The target is a SLOG family protein from Anaerostipes.

Target sequence: MNHYVIIVSGGRDFKNEELLRRGLDQLLIKRNIMSFEFVSGRASGVDTLTEKYCKERNFKFTPFTIKRNRYGATAESIRSKQMVDYAKENGDRQILVAFWDGKSTRVDRFIAIANKMNFLVEKIIS

Starting minibinder: MSRRERAEQRFKQVVRFVRFIVAEKGSMTEEERREYREKIRKVIRELRRHGFYDLARELEELLRQL

Here is the predicted structure of the unmutated complex.
């Protein structure tokens, strides 16, 4: 059975919890995913709502925090690399789910990383 | 955590998720339901091969409801 590591990314000001809940449920159902875990950061918005979603359903969730005090200007790219490395080490398959407004450069950069690593990318336009 | 303990935790989540799928079957297409039935049968065989017989029995009951 393939185990999926699903990275969820999106805006810090994202508030549409119902869209997030429906989007993640439908990803799992439509792709017939049986074995999975979720990964996100710990920022506000999508990250916080993803953690809430996983807690409500008792799904495995692993957060990755930006450590600016330790890494300074490179902290965000180090966290992104940590998430990608975790997903490659712990999953047979990898998905990035991006709740993206079409404008966020941070989310766009993460989409580019995921494409380079040959992850499946699911964009959900908010 | 050992390899067996990690596998058991993943299978327990699979069973929880299949309960969710059974609860949501009315919102699924017939093709989606057929694909899940096939995948659940494969998981049941895998559970039996690894000696997780109680989880396999639980999935068999859920499969009948889907």
């Amino acid at each position: 059975m393939n185990h999926y590591v699903i990275i969820v990314s999106g805006g810090r000001d994202f508030k549409n919890e119902e869209l997030l809940r429906r989007g993640l449920d439908q990803l799992l159902i439509k792709r017939n995913i049986m074995s999975f875990e979720f990964v996100s950061g710990r920022a506000s918005g999508v990250d916080t709502l993803t953690e809430k979603y996983c807690k409500e359903r008792n799904f495995k969730f692993t957060p990755f925090t930006i450590k600016r005090n330790r890494y300074g200007a490179t902290a965000e790219s180090i966290r992104s690399k940590q998430m990608v490395d975790y997903a490659k080490e712990n999953g047979d398959r990898q998905i990035l789910v991006a709740f993206w407004d079409g404008k966020s450069t941070r989310v766009d950069r993460f989409i580019a990383i995921a494409n380079k690593m040959n992850f499946l990318v699911e964009k959900i336009i908010s | 955590m050992s390899r067996r303990e990690r596998a058991e935790q993943r299978f327990k989540q699979v069973v929880r998720f299949v309960r969710f799928i059974v609860a949501e079957k009315g919102s699924m297409t017939e093709e989606e339901r057929r694909e899940y039935r096939e995948k659940i049968r494969k998981v049941i065989r895998e559970l039996r091969r690894h000696g997780f017989y109680d989880l396999a029995r639980e999935l068999e009951e859920l499969l009948r409801q889907l």

All structures and binding outcomes here are computed predictions rather than measurements.

## Round 1

Problem: On binder helix 1, Gln13 packs against target Phe36 and Phe59 and hydrogen-bonds to the backbone of Phe36 and Lys60. Would weaker binding be predicted with p.Gln13Ala?

Solution: Yes, far weaker binding is predicted, and the binder can no longer be placed reliably. Alanine is probably too short to cover the two rings. The starting design stays.

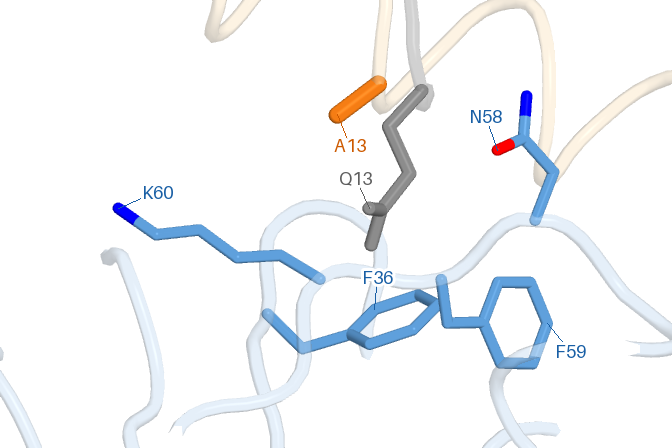
Edit p.Gln13Ala near target Phe36, Asn58, Phe59 and Lys60, with the old side chain gray, the new orange and target residues blue. Only one of the repeated predictions is pictured each time, with dashes for its possible hydrogen bonds; the discussion ignores those that don't recur across predictions.

## Round 2

Problem: Binder Arg10, on helix 1, rests against target His3 and hydrogen-bonds to the Asn90 backbone. Binder Glu46, on helix 2, grazes target Met1. Does p.Arg10Glu + p.Glu46Lys impair predicted binding?

Solution: Yes, predicted binding is severely impaired, and no convincing complex emerges. Losing the arginine's contacts is a plausible cause, although the two charge reversals cannot be separated. Both are dropped.

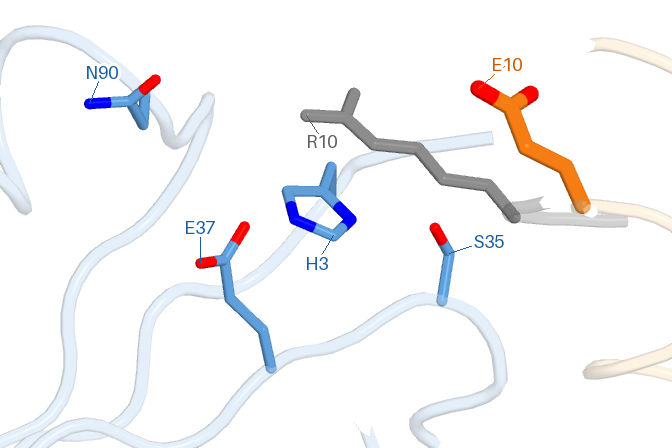
Edit p.Arg10Glu near target His3, Ser35, Glu37 and Asn90.

## Round 3

Problem: Binder Glu35, on helix 2, only brushes target Asn32. In your opinion, does p.Glu35Gln push computed affinity up or down?

Solution: Up, by prediction. Gln35 lies against that loop asparagine and hydrogen-bonds to it, perhaps because an amide can both donate and accept such bonds. The edit is kept.

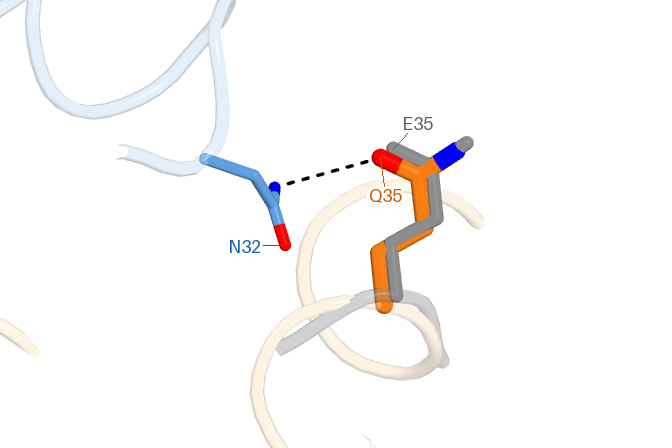
Edit p.Glu35Gln beside target Asn32.

## Round 4

Problem: Binder Arg10 contacts target His3 and Asn90, while Ile21, farther along the same binder helix, meets target Ile29. Is p.Arg10Lys + p.Ile21Val beneficial, detrimental or neutral?

Solution: Strongly detrimental to predicted binding, leaving no trustworthy bound structure. Lysine keeps the charge but lacks arginine's flat guanidinium group, and valine shortens a hydrophobic contact. Either could matter, and neither is kept.

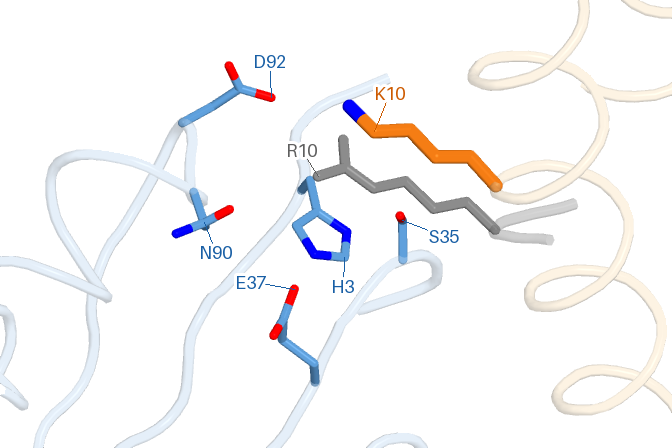
Edit p.Arg10Lys near target His3, Ser35, Glu37, Asn90 and Asp92.

## Round 5

Problem: On binder helix 1, Arg16 touches target Asn58 and bonds to its backbone, while Arg10 engages target His3 and Asn90. Would the p.Arg10Met + p.Arg16Val variant be predicted to bind less well than the best design so far?

Solution: Yes, much weaker binding is expected, and the pair is discarded. Val16 still touches target Asn58, but Met10 merely skims target Ser35, and both backbone bonds disappear. Binder Phe11 and Gln13 also lose contacts, suggesting that this stretch of helix loosens.

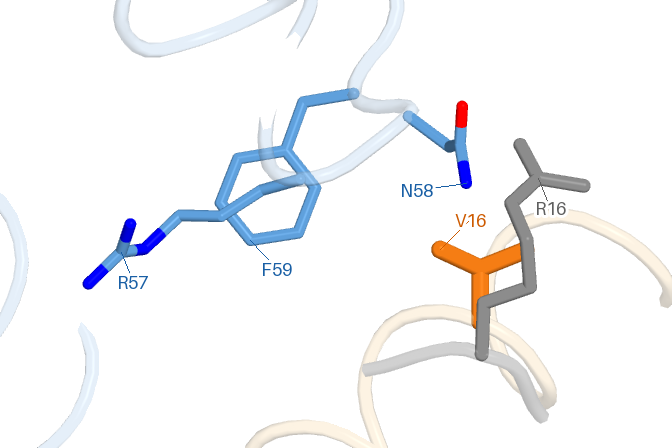
Edit p.Arg16Val near target Arg57, Asn58 and Phe59.

## Round 6

Problem: Binder Gln13 lies against target Phe59 and bonds to the backbone of Phe36 and Lys60. Does p.Gln13Lys impair modelled binding?

Solution: Yes, modelled binding is greatly impaired. Lys13 gives up those contacts and puts a positive charge near target Lys60, which probably repels it. Glutamine stays.

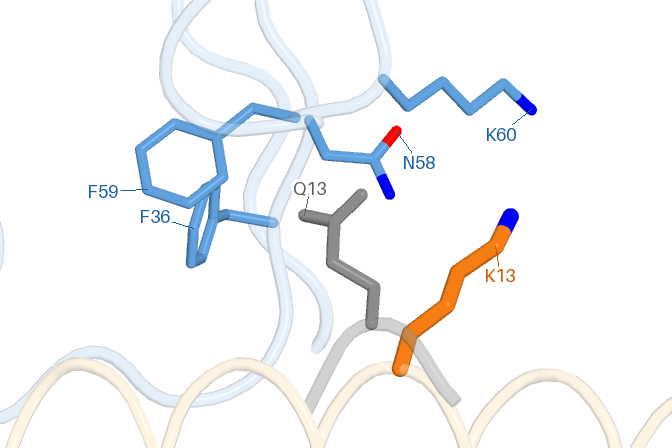
Edit p.Gln13Lys near target Phe36, Asn58, Phe59 and Lys60.

## Round 7

Problem: Binder Arg10 holds target His3 and Asn90, and binder Glu46 just reaches target Met1. Which way would you say p.Arg10Lys + p.Glu46Lys pushes predicted affinity?

Solution: Predicted affinity goes far down, so both edits are dropped. Neither lysine finds a lasting partner, and binder Phe11 and Gln13 again lose contacts. Positive charge alone seems unable to reproduce the arginine's interactions, though the second edit may contribute.

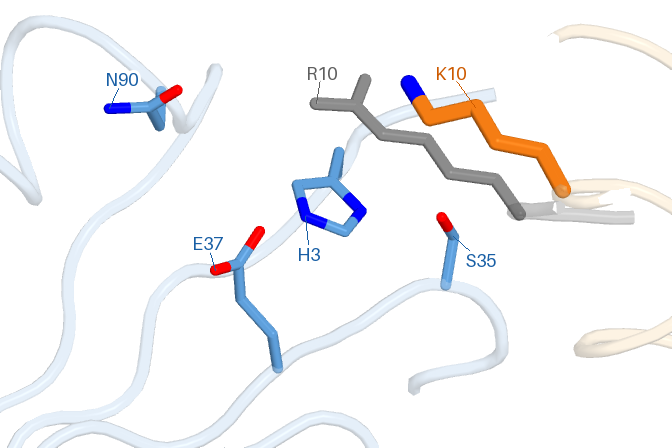
Edit p.Arg10Lys near target His3, Ser35, Glu37 and Asn90.

## Round 8

Problem: Binder Glu32, on helix 2, leans on target Ile29 and forms a salt bridge with target Lys30. Which label fits p.Glu32Ala: beneficial, detrimental or neutral?

Solution: Detrimental to computed binding. Ala32 keeps neither contact, probably because it is too short to reach this target helix. Glutamate stays.

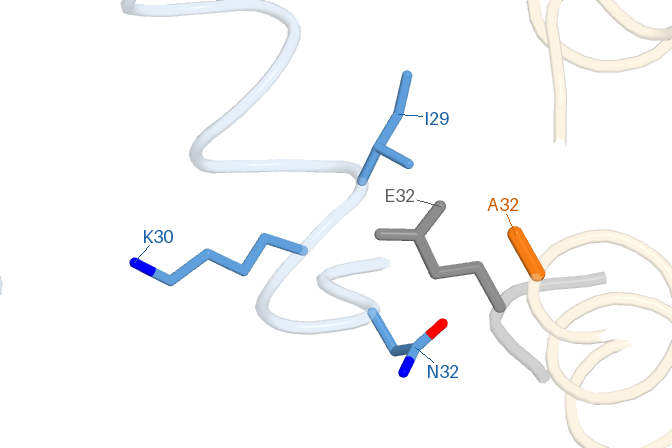
Edit p.Glu32Ala near target Ile29, Lys30 and Asn32.

## Round 9

Problem: Binder Val14, on helix 1, sits against target Met1, Met34 and Ser35. Would weaker binding be expected with p.Val14Ala?

Solution: No, better binding is expected, and the edit is kept. Ala14 still touches both methionines. Binder Val43 now reaches target Met34 and binder Glu46 bonds to the target's Met1 backbone, although binder Lys39 loses its bond to target Asn32. A smaller side chain may let helix 2 settle closer.

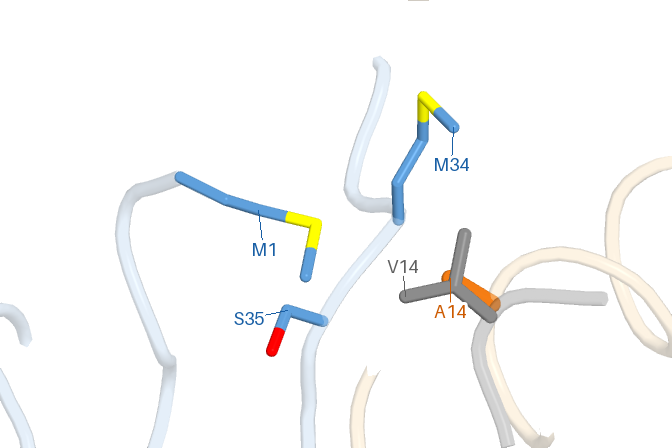
Edit p.Val14Ala near target Met1, Met34 and Ser35.

## Round 10

Problem: Binder Ala14 now touches target Met1 and Met34. Does p.Ala14Trp impair predicted binding?

Solution: Yes, predicted binding suffers badly. Trp14 meets target Ile29 and Met34 and bonds to the Ile33 backbone, but the binder shifts, separating its Phe17 from target Phe36 and its Ile21 from target Ile29. The indole seems too bulky for the previous fit. Alanine stays.

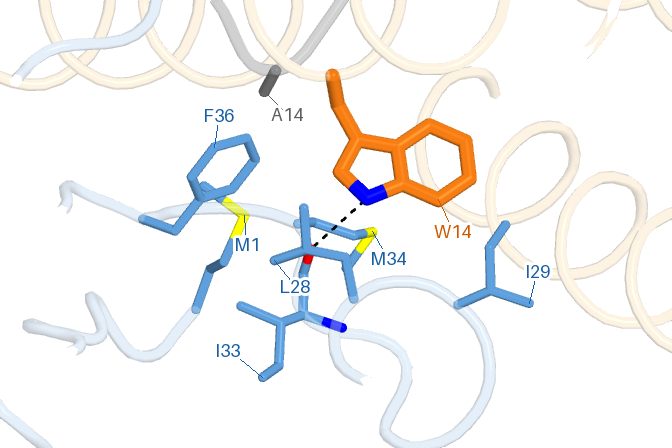
Edit p.Ala14Trp near target Met1, Leu28, Ile29, Ile33, Met34 and Phe36.

## Round 11

Problem: Binder Phe20, on helix 1, contacts target Asp25 and Arg57. Binder Tyr36, on helix 2, covers target Ile29, Asn32 and Met34 and bonds to the backbone of Leu28 and Ile33. Do you think p.Phe20Trp + p.Tyr36Lys moves modelled affinity up or down?

Solution: Up, as computed, and both edits carry forward. Trp20 adds target Ile29 to its contacts. Lys36 touches target Asn32 and Met34 and hydrogen-bonds to Asn32 and the Ile33 backbone. The larger ring may cover the target helix better while the flexible amine suits the loop, but neither edit can be credited alone.

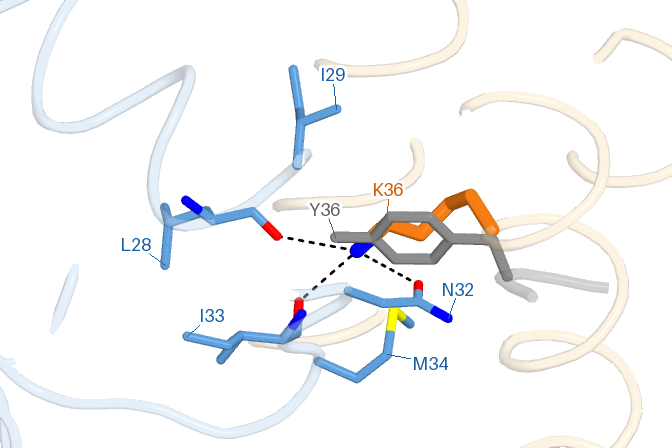
Edit p.Tyr36Lys near target Leu28, Ile29, Asn32, Ile33 and Met34.

## Round 12

Problem: Binder Phe11, on helix 1, and Glu46 both touch target Met1, with the glutamate also bonding to its backbone. Would you label p.Phe11Tyr + p.Glu46Leu beneficial, detrimental or neutral?

Solution: About neutral for predicted binding, and the pair is not adopted. Both replacements still lie against the methionine, suggesting that this packing matters more than the lost hydrogen bond.

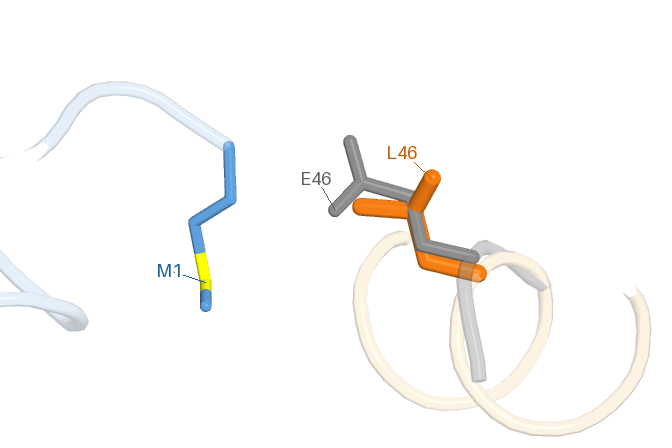
Edit p.Glu46Leu beside target Met1.

## Round 13

Problem: Binder Arg10 contacts target His3 and Asn90, and binder Ile40, on helix 2, contacts target Met34. Would the p.Arg10Lys + p.Ile40Leu variant be expected to bind less well than the best design so far?

Solution: Yes, far weaker binding is predicted. Lys10 still touches target His3 and Leu40 target Met34, but the bond to target Asn90 vanishes, as does that from binder Lys36 to target Ile33. Replacing Arg10 is the recurring suspect, though not isolated. Neither edit is kept.

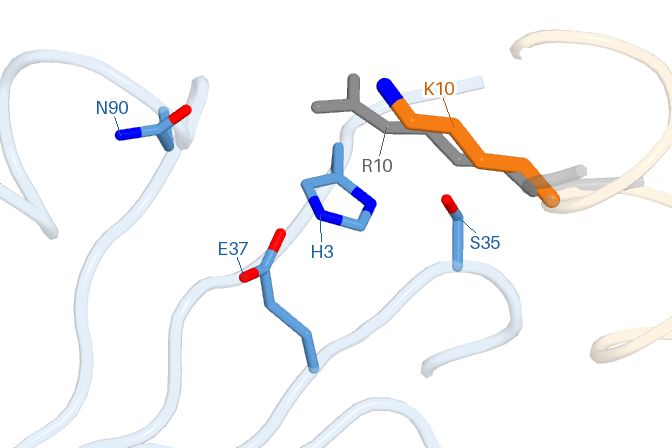
Edit p.Arg10Lys near target His3, Ser35, Glu37 and Asn90.

## Round 14

Problem: On binder helix 1, Gln9 has no consistent target partner, while Gln13 meets target Phe36 and Phe59 and bonds to the backbone of Phe36 and Lys60. Does p.Gln9Glu + p.Gln13Met impair predicted binding?

Solution: No, it improves predicted binding, and both edits are kept. Met13 covers both rings without the hydrogen bonds, suggesting that a long, uncharged side chain is what counts here. Glu9 makes no lasting contact, but binder Arg10 gains a salt bridge to target Asp92 and a bond from its own backbone to target Ser35. Either edit could contribute.

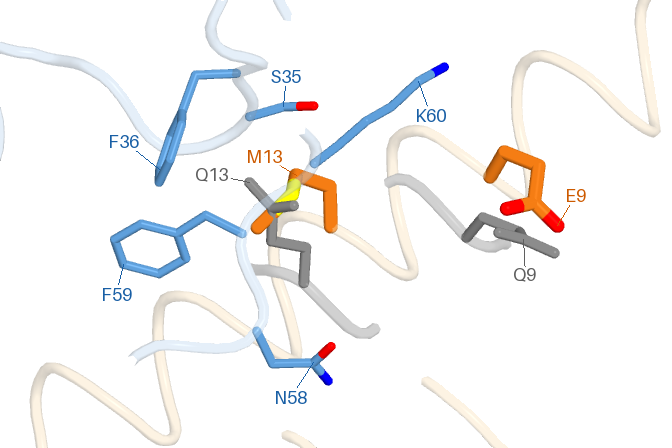
Edits p.Gln9Glu + p.Gln13Met with target Ser35, Phe36, Asn58, Phe59 and Lys60.

## Round 15

Problem: On binder helix 1, Phe17 nestles among target Leu28, Met34, Phe36 and Phe59, while Val18 grazes target Met34. In your view, does p.Phe17Met + p.Val18Ala raise or lower expected affinity?

Solution: It sharply lowers expected affinity, and no reliable binding arrangement remains. Flexible methionine may fill this hydrophobic patch less well than a ring, although trimming Val18 could also be responsible. Both are dropped.

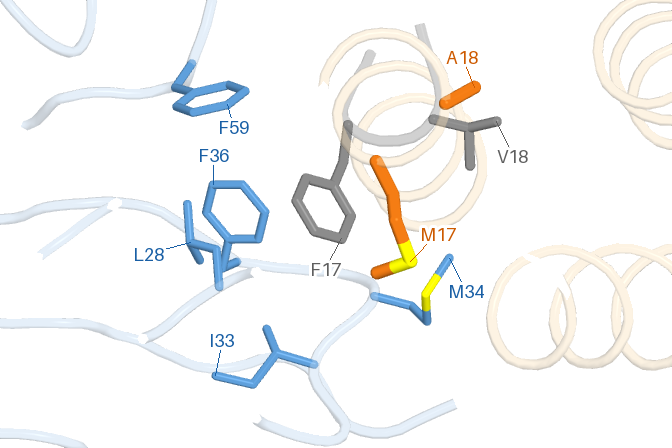
Edits p.Phe17Met + p.Val18Ala laid onto the earlier design's pose, with target Leu28, Ile33, Met34, Phe36 and Phe59.

## Round 16

Problem: Binder Phe11 rests on target Met1, and binder Val18 brushes target Met34. Is p.Phe11Leu + p.Val18Ala best called beneficial, detrimental or neutral?

Solution: Highly detrimental to modelled binding, so neither is kept. The edited positions keep their contacts, which leaves the size of the loss unexplained. Binder Val43 and Glu46 do let go of target Met1, hinting at disturbed packing. The edit shared with the previous round, p.Val18Ala, is also suspect.

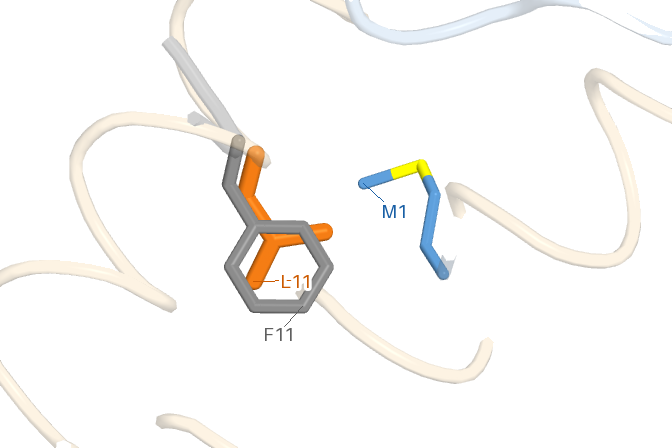
Edit p.Phe11Leu beside target Met1.

## Round 17

Problem: Binder Glu32 touches target Ile29 and pairs with target Lys30. Would weaker binding be predicted with p.Glu32Ile?

Solution: No, comparable binding is predicted. Ile32 loses the salt bridge but still meets target Ile29. Since alanine loses both and fares worse, packing seems sufficient here. The best design so far stays unchanged.

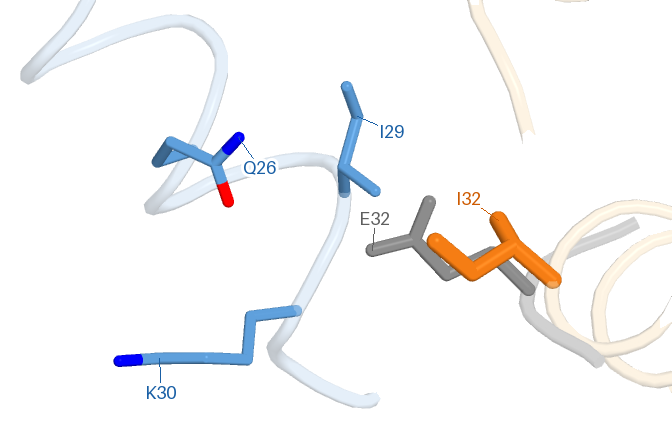
Edit p.Glu32Ile near target Gln26, Ile29 and Lys30.

## What the predictions favor

The overall best design carries p.Gln9Glu + p.Gln13Met + p.Val14Ala + p.Phe20Trp + p.Glu35Gln + p.Tyr36Lys. It is predicted to bind far better than the start, with a confidently modelled interface.

Final sequence: MSRRERAEERFKMAVRFVRWIVAEKGSMTEEERRQKREKIRKVIRELRRHGFYDLARELEELLRQL

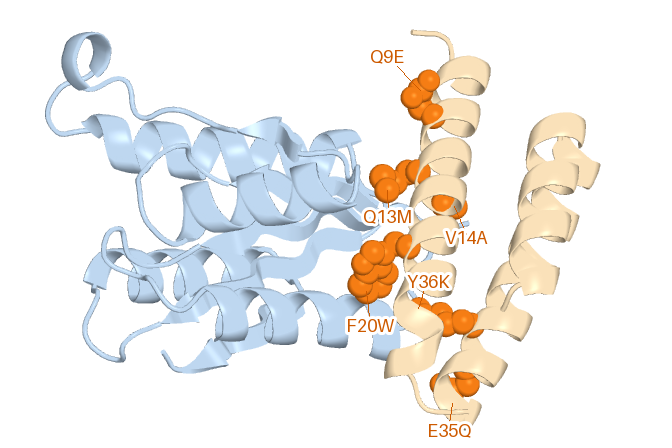
The whole final complex, with the target pale blue, the binder pale orange and side chains that differ from the start as orange spheres.

On binder helix 1, the predictions favor arginine at 10, reaching target His3, Asn90 and Asp92, and a long, uncharged residue at 13, against target Phe36 and Phe59. Position 14 does best small. Aromatic rings appear suitable at 11, on target Met1, at 17, in the hydrophobic patch, and at 20, across target Asp25, Ile29, Arg57 and Phe59. The evidence for these rings and for the arginine comes only from paired edits.

On binder helix 2, they favor enough bulk at 32 to reach target Ile29, and glutamine over glutamate at 35. Lysine at 36, introduced together with Trp20, offers hydrogen bonds to the target backbone, while binder Lys39, Val43 and Glu46 together cover target Asn32, Met34 and Met1.

The predictions argue against alanine or lysine at binder position 13, tryptophan at 14 and alanine at 32. Less certainly, they also discourage replacing binder Arg10, removing the rings at 11 or 17, or shrinking Val18.